# Tuning a nanobody against UPF0235 protein KF833_05700

The target is the bacterial UPF0235 protein KF833_05700.

Target sequence: MSVPPPCIRETAHGVDLILRVRPRASRNRIGPPEGDALAVWVTAPPVDAAANEAVLHLLAEALGRRRGDLALMKGATARRKVVRVAGLTGEQVLARLQPASPELDPAMGRAK

Starting nanobody, numbered sequentially along its chain: EVQLVESGGGLVQAGGSLRLSCVASGITSPLLYMAWYRQPPGNERDWVATIWGGETAYADSVKGRFTVSRDNAKNTLYLQMNSLEPEDTATYYCWDGLRRIWGQGTLVTVSS

The predicted pose of the binder on its target:
């Protein structure tokens, strides 16, 4: 069965996140996954260094990690990127990247 | 151990509707990251829709026609498919992104 890899992968060296980055967004946003990649919107312009730093900063904040715990492994000049996160399990990464639970919280809006 | 069982597939006329269900058994936590994929005859498995915490995403080909939803009390993921087209003919698979497991699939055939 030909199955696309999950966008959150545990490795011997940490957790790899496969991203699809969308610069010039109206606000910073993580997710949802769109098939084999986690969508990431950043307000930064589509200049490689600025977009890369914006992505790493956004992910570090969302994951409660320091910037130095994240490394760009692939895609420095591409919208599809691989970022490695040290010090967390795949389950911890998944739990930290999700928005707050939508259950009966009117501040978050609601989708079923 | 976790199992996913899809149901609700069948033969339907173009323009019709179907609702697919995916019941998750053996879980103790909410369905936080779930997706629907489909495999048209003779083709690769394609992403259809994602539910991710309180957010959803859809492939362009199904936007406005398909709705993914979840009932955590019943451990069930749904896919409401409206305005069905012959191109929607496929085996539909439920996927749990946290546990990285697939259901066995349910066949949808849309006749013209």
């Amino acid at each position: 069965m030909s199955v696309p890899p999950p966008c959150i992968r545990e490795t011997a060296h940490g957790v790899d996140l496969i991203l699809r980055v969308r610069p010039r967004a109206s606000r910073n946003r993580i997710g949802p996954p769109e098939g084999d990649a986690l969508a990431v919107w950043v307000t930064a312009p589509p200049v490689d260094a600025a977009a890369n730093e914006a992505v790493l900063h956004l992910l570090a904040e969302a994951l409660g990690r320091r910037r130095g715990d994240l490394a760009l492994m692939k895609g420095a000049t591409a919208r599809r990127k691989v970022v490695r996160v040290a010090g967390l399990t795949g389950e911890q990464v998944l739990a930290r990247l999700q928005p707050a639970s939508p259950e009966l919280d009117p501040a978050m809006g609601r989708a079923k | 151990e976790v199992q996913l069982v899809e149901s609700g597939g069948g033969l339907v006329q173009a323009g019709g509707s179907l609702r697919l269900s995916c019941v998750a058994s053996g879980i103790t936590s909410p369905l936080l990251y779930m997706a629907w994929y489909r495999q048209p005859p003779g083709n690769e498995r394609d992403w259809v829709a994602t539910i991710w915490g309180g957010e959803t995403a859809y492939a362009d080909s199904v936007k406005g026609r398909f709705t993914v939803s979840r009932d955590n009390a019943k451990n069930t993921l749904y896919l409401q498919m409206n305005s069905l087209e012959p191109e929607d003919t496929a085996t539909y698979y439920c996927w749990d992104g946290l546990r990285r497991i697939w259901g066995q699939g349910t066949l949808v055939t849309v006749s013209s």

Every structure and binding effect described here is computed, and none is measured.

## The CDR loops and the target's prolines

Problem: Would W52Y, in the binder's CDR2, be predicted to bind less well than the starting design?

Solution: Yes, far less well in the prediction. Binder W52 rests against target P32, P33, L38, L97, Q98 and P99, whereas the tyrosine candidate cannot be placed reliably on the target. Proline rings stack well on aromatic faces, and tyrosine's smaller ring probably cannot span this patch. The starting sequence remains the working design.

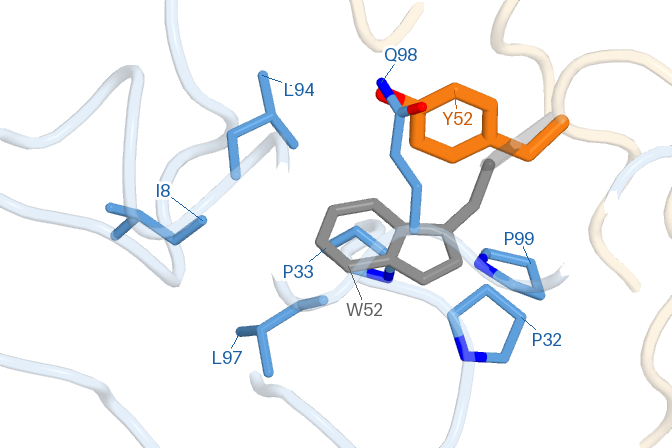
W52Y near target P32, P33, L97 and P99, with the old side chain gray, the new one orange and target residues blue. Dashes in these pictures mark polar contacts in a single prediction; some don't hold up in repeat predictions, and the text doesn't count them.

Problem: Which label fits the predicted effect of R100Y, in CDR3: beneficial, detrimental or neutral?

Solution: Detrimental. Binder R100 only grazes target I8 and E10, and tyrosine grazes target P4 instead. Binder W102 also picks up P4, without making up the difference. A flexible, positive side chain may suit the neighborhood of acidic E10 better than a ring does.

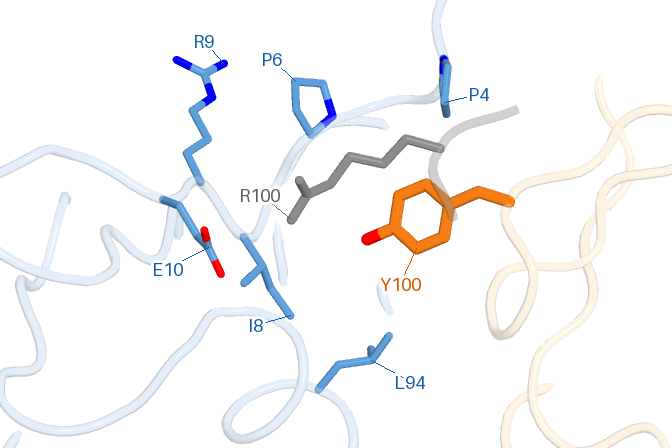
R100Y beside target P4, I8 and E10.

Problem: Suppose Y33F goes into CDR1. Would that be a predicted upgrade for binding?

Solution: No, a predicted downgrade. Both rings lie against target P33 and L94, so the contacts do not explain the loss. The mutation removes only the hydroxyl, which suggests that this polar tip matters.

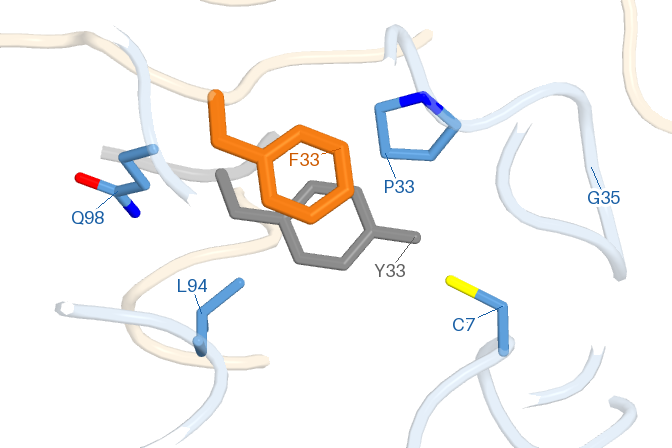
Y33F with target P33, L94 and Q98.

Problem: Would G53A, in CDR2, be expected to bind any differently from the working design?

Solution: Yes, it is expected to bind more weakly. Binder G53 brushes target P99 and P102. Alanine sits more firmly against P99, but the binder shifts and its A57 loses target P32. There may be too little room here for even a methyl group.

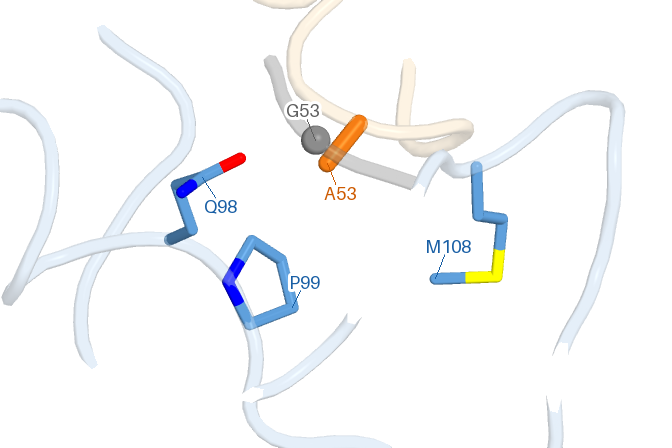
G53A near target Q98, P99 and M108.

## The patch around target P33

Problem: Would the CDR2 mutation W52R be predicted to bind less well than the working design?

Solution: Yes, the predicted loss is large. Tryptophan covers target P32, P33, L38 and the stretch from L97 to P99, while arginine yields no dependable binding arrangement. Together with the tyrosine result, this suggests that the mostly nonpolar patch needs a broad ring system.

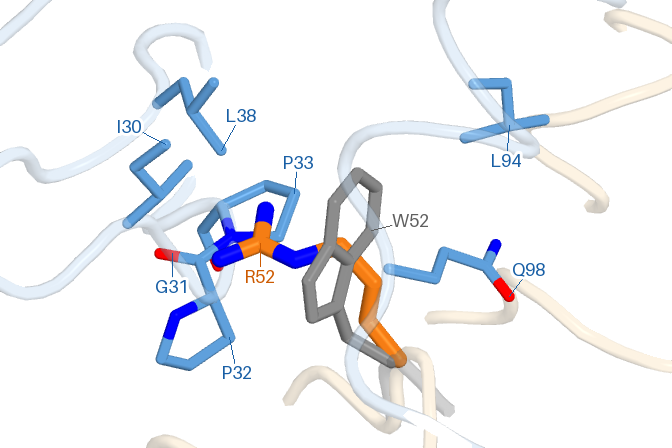
W52R, laid onto the earlier design's pose, among target P32, P33, L38 and Q98.

Problem: Is Y33L, in CDR1, predicted to be beneficial, detrimental or neutral?

Solution: Detrimental. Leucine keeps tyrosine's contacts with target P33 and L94. Binder L32 even gains target A95, and binder Y37 forms a hydrogen bond to the backbone of target G35. These gains leave the decline unexplained, but hydrophobic contact alone seems insufficient to replace tyrosine.

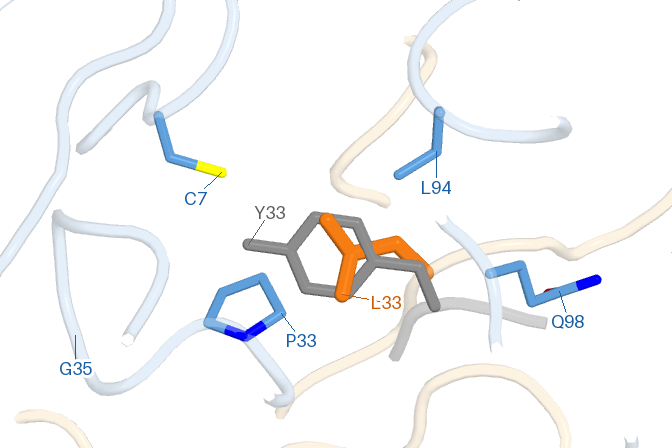
Y33L with target P33, G35 and L94.

Problem: Suppose the same position takes Y33K. Would modelled binding get an upgrade?

Solution: No, a steep downgrade in modelled binding. Tyrosine leans on target P33 and L94, but with lysine no convincing complex emerges. Holding a charge against those nonpolar side chains is probably costly.

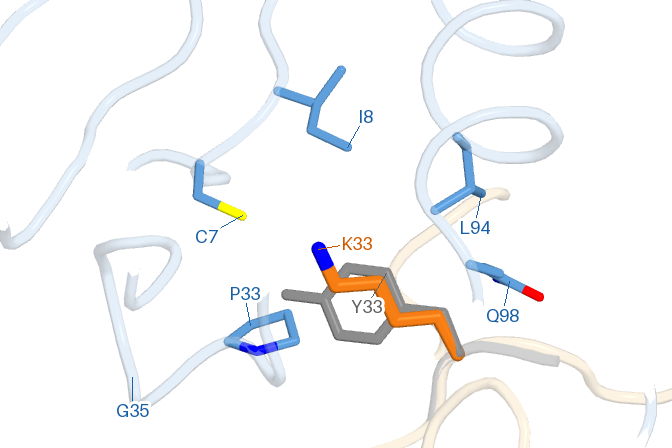
Y33K, laid onto the earlier design's pose, near target P33, L94 and Q98.

Problem: Would G54L, in CDR2, change how strongly the binder is predicted to bind?

Solution: No, the prediction is essentially unchanged. Binder G54 skims target P99, P102 and A111, and leucine finds no lasting partner. The added bulk probably points into solvent. The working design keeps its glycine.

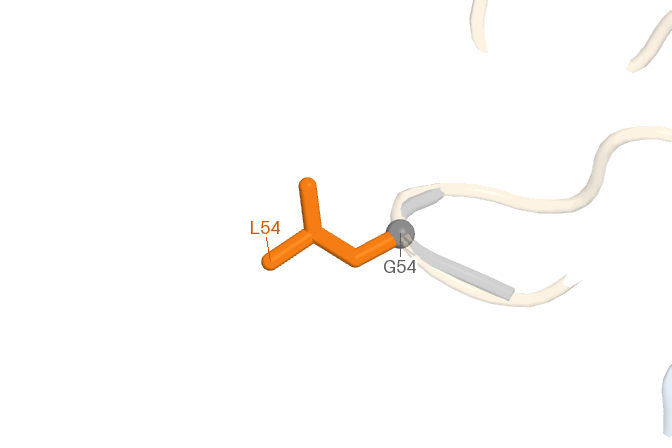
G54L, with the old binder laid onto the new pose and no target residue close enough to draw.

## Around target L94 and Q98

Problem: Would L32F, in CDR1, be expected to bind less well than the working design?

Solution: No, it is expected to bind about as well. Binder L32 touches target Q98, and phenylalanine extends that reach to target L104 and M108. Elsewhere, binder W102 gains target P4 while binder A57 loses target P32. The changes may cancel, or the extra packing may be worth little. The mutation is not kept.

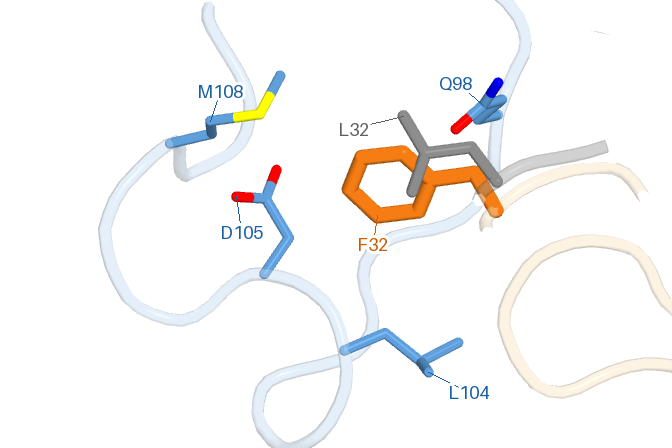
L32F beside target Q98, L104 and M108.

Problem: Which label does the prediction give L98Q, in the binder's CDR3: beneficial, detrimental or neutral?

Solution: Beneficial. Leucine and glutamine both rest on target L94, so that contact does not account for the gain. Glutamine may suit a partly exposed site, with its methylene groups against L94 and its amide free to meet water or polar neighbors. L98Q joins the working design.

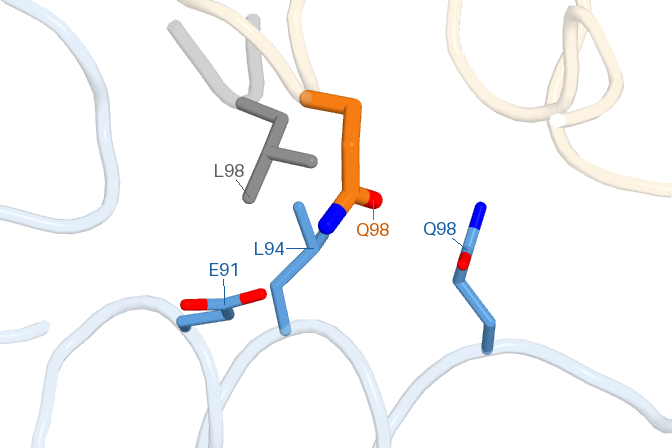
Binder mutation L98Q with target E91, L94 and Q98.

Problem: Suppose L32N is added in CDR1, on top of L98Q. Is that a predicted upgrade?

Solution: Yes, predicted binding improves. In the working design, binder L32 makes a backbone hydrogen bond to target Q98 and lies against target L104. Asparagine only grazes that Q98, so the gain comes with less contact. Since phenylalanine brings no benefit here, this may be an exposed rim that prefers a small polar residue. The working design now carries L32N/L98Q.

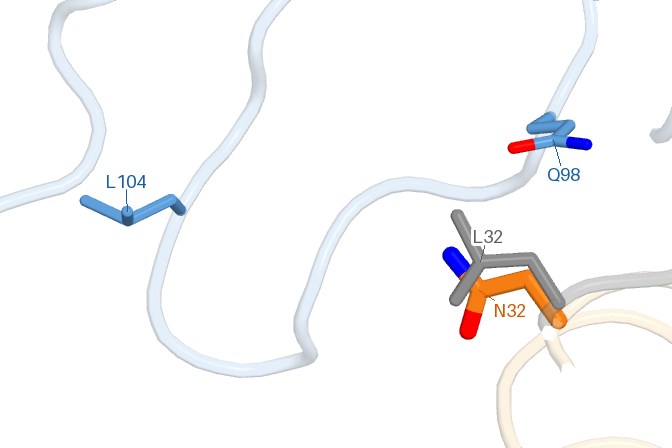
L32N near target Q98 and L104.

Problem: Would Y33R, in CDR1, be predicted to bind any differently from this working design?

Solution: Yes, far more weakly in the prediction. Tyrosine's fit against target P33 and L94 gives way to a complex with no trustworthy placement. As with lysine, a long, charged side chain appears ill-suited to this nonpolar surface.

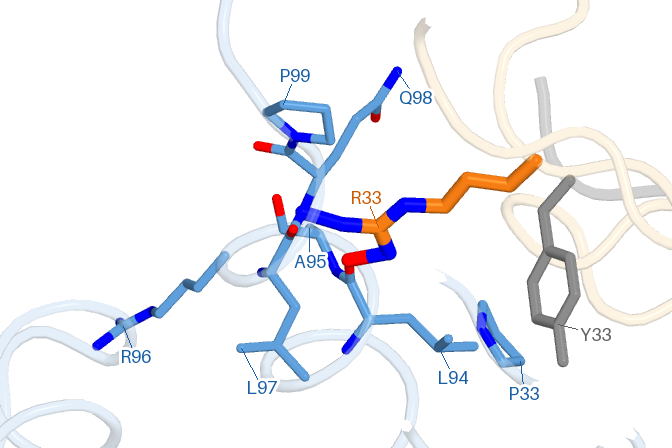
Y33R among target P33, L94, L97 and Q98.

## The strands carrying target I8, P32 and P33

Problem: Would A57F, in CDR2, be modelled as binding less well than the working design?

Solution: Yes, modelled binding falls sharply. The methyl group of binder A57 tucks against target P32, while the phenylalanine candidate finds no reliable way to sit. A likely reason is that the ring is too large for the gap.

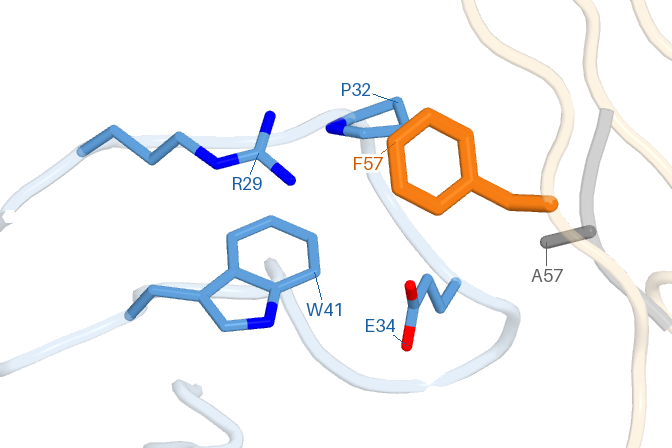
A57F beside target R29, P32, E34 and W41.

Problem: Is the computed effect of R100W, in CDR3, beneficial, detrimental or neutral?

Solution: Strongly detrimental. In the working design, binder R100 donates a hydrogen bond to the backbone of target I8. Tryptophan trades that for packing against target P4, P5, I8, G90, E91 and L94, and the binder moves. Its N32 gains target S101 and a hydrogen bond to the backbone of target P99, and its W95 gains target P5, but framework residues Y37 and R45 both lose target P4. The new contacts apparently cannot repay the loss of the arginine and the earlier alignment.

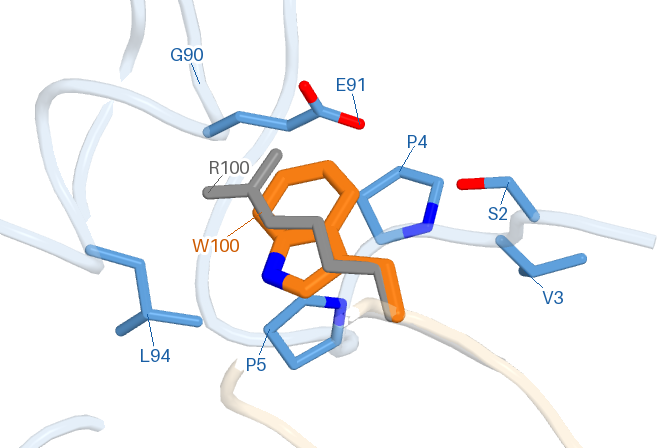
R100W, with the old binder laid onto the new pose, near target P4, P5, G90, E91 and L94.

Problem: Suppose CDR1 takes Y33M. Would that be an upgrade for predicted binding?

Solution: No, a large predicted downgrade. Methionine still meets target P33 and L94, but contacts change around it. Binder N32 gains target Q98 and a hydrogen bond to the backbone of target P99, and binder W52 exchanges target L94 for I30. Binder R45 loses target P4, and binder A57 loses target P32. A flexible chain may brace this interface less well than tyrosine does.

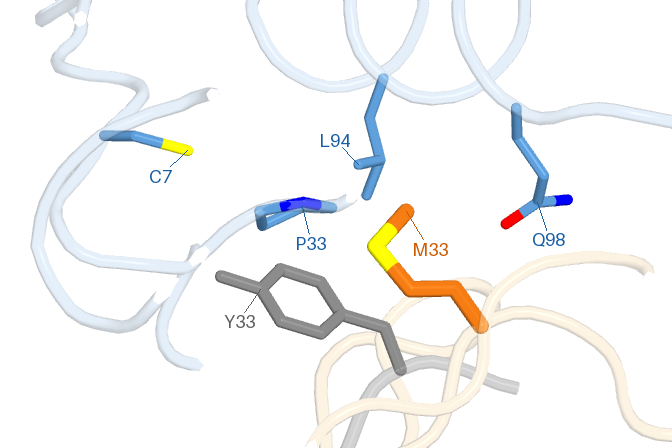
Y33M with target C7, P33, L94 and Q98.

Problem: Would Y33F, now alongside L32N/L98Q, be expected to bind any differently from the working design?

Solution: Yes, it is expected to bind far more weakly. Phenylalanine again preserves the contacts with target P33 and L94, though binder R45 loses target P4. The local packing offers no explanation, but a loss in both backgrounds points to a role for tyrosine's hydroxyl.

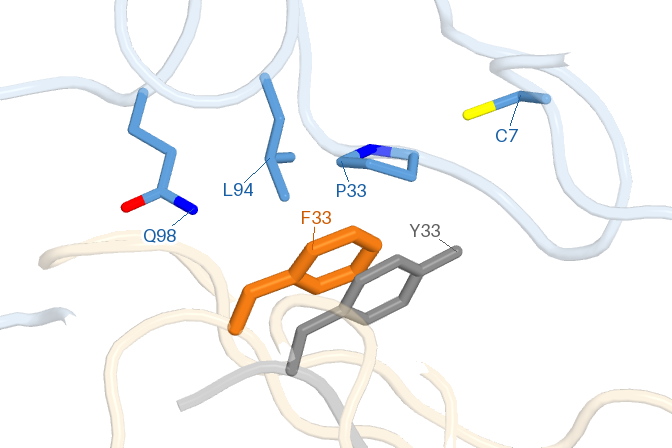
Y33F in the L32N/L98Q background, with target C7, P33, L94 and Q98.

## The whole interface

The best design overall is L32N/L98Q. It is predicted to bind far better than the starting nanobody, with moderate confidence in the modelled interface.

Final sequence: EVQLVESGGGLVQAGGSLRLSCVASGITSPLNYMAWYRQPPGNERDWVATIWGGETAYADSVKGRFTVSRDNAKNTLYLQMNSLEPEDTATYYCWDGQRRIWGQGTLVTVSS

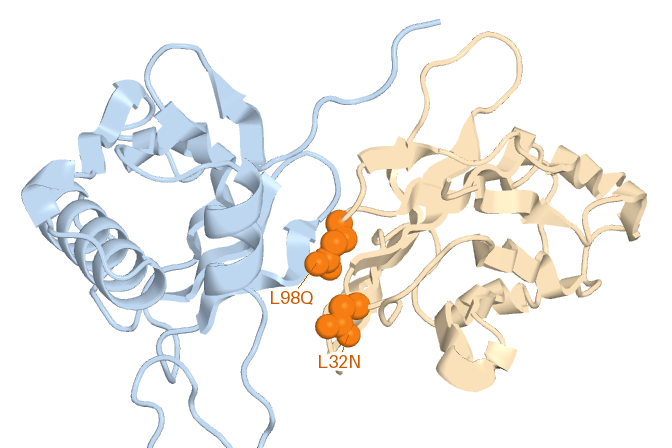
The final complex, with the target pale blue, the binder pale orange and the side chains changed by L32N/L98Q as orange spheres.

## What this target wants from a binder

The predictions favor an aromatic core against the target's prolines and leucines. Binder W52 spreads over target G31 to P33, L94 and L97 to P99, while binder Y33 covers target P33 and L94. The first appears to need tryptophan's breadth, and the second both the ring and the hydroxyl of tyrosine. Nearby, small residues are favored: glycine at binder position 53, and alanine at 57 against target P32.

Around that core, the predictions favor polar side chains at binder positions 32, 98 and 100. Asparagine suits position 32 despite making little contact. In the final model, binder Q98 rests on target L94 and forms a hydrogen bond with the target's own Q98, while binder R100 bonds to the backbone of target I8.

Other modelled contacts are untested by mutation. Binder E55 forms a salt bridge with target R29, and binder T50 makes a hydrogen bond to the backbone of target P33. In the framework, W47 lies against target E34 and G35, while Y37, R45 and W102 together hold target V3 and P4.

The predictions argue against positive charge or even conservative swaps at binder positions 33 and 52, added bulk at 53 and 57, and aromatic rings at 100. Larger hydrophobic residues at 32 and 54 bring no predicted gain, and touching more of this target does not by itself make a better candidate.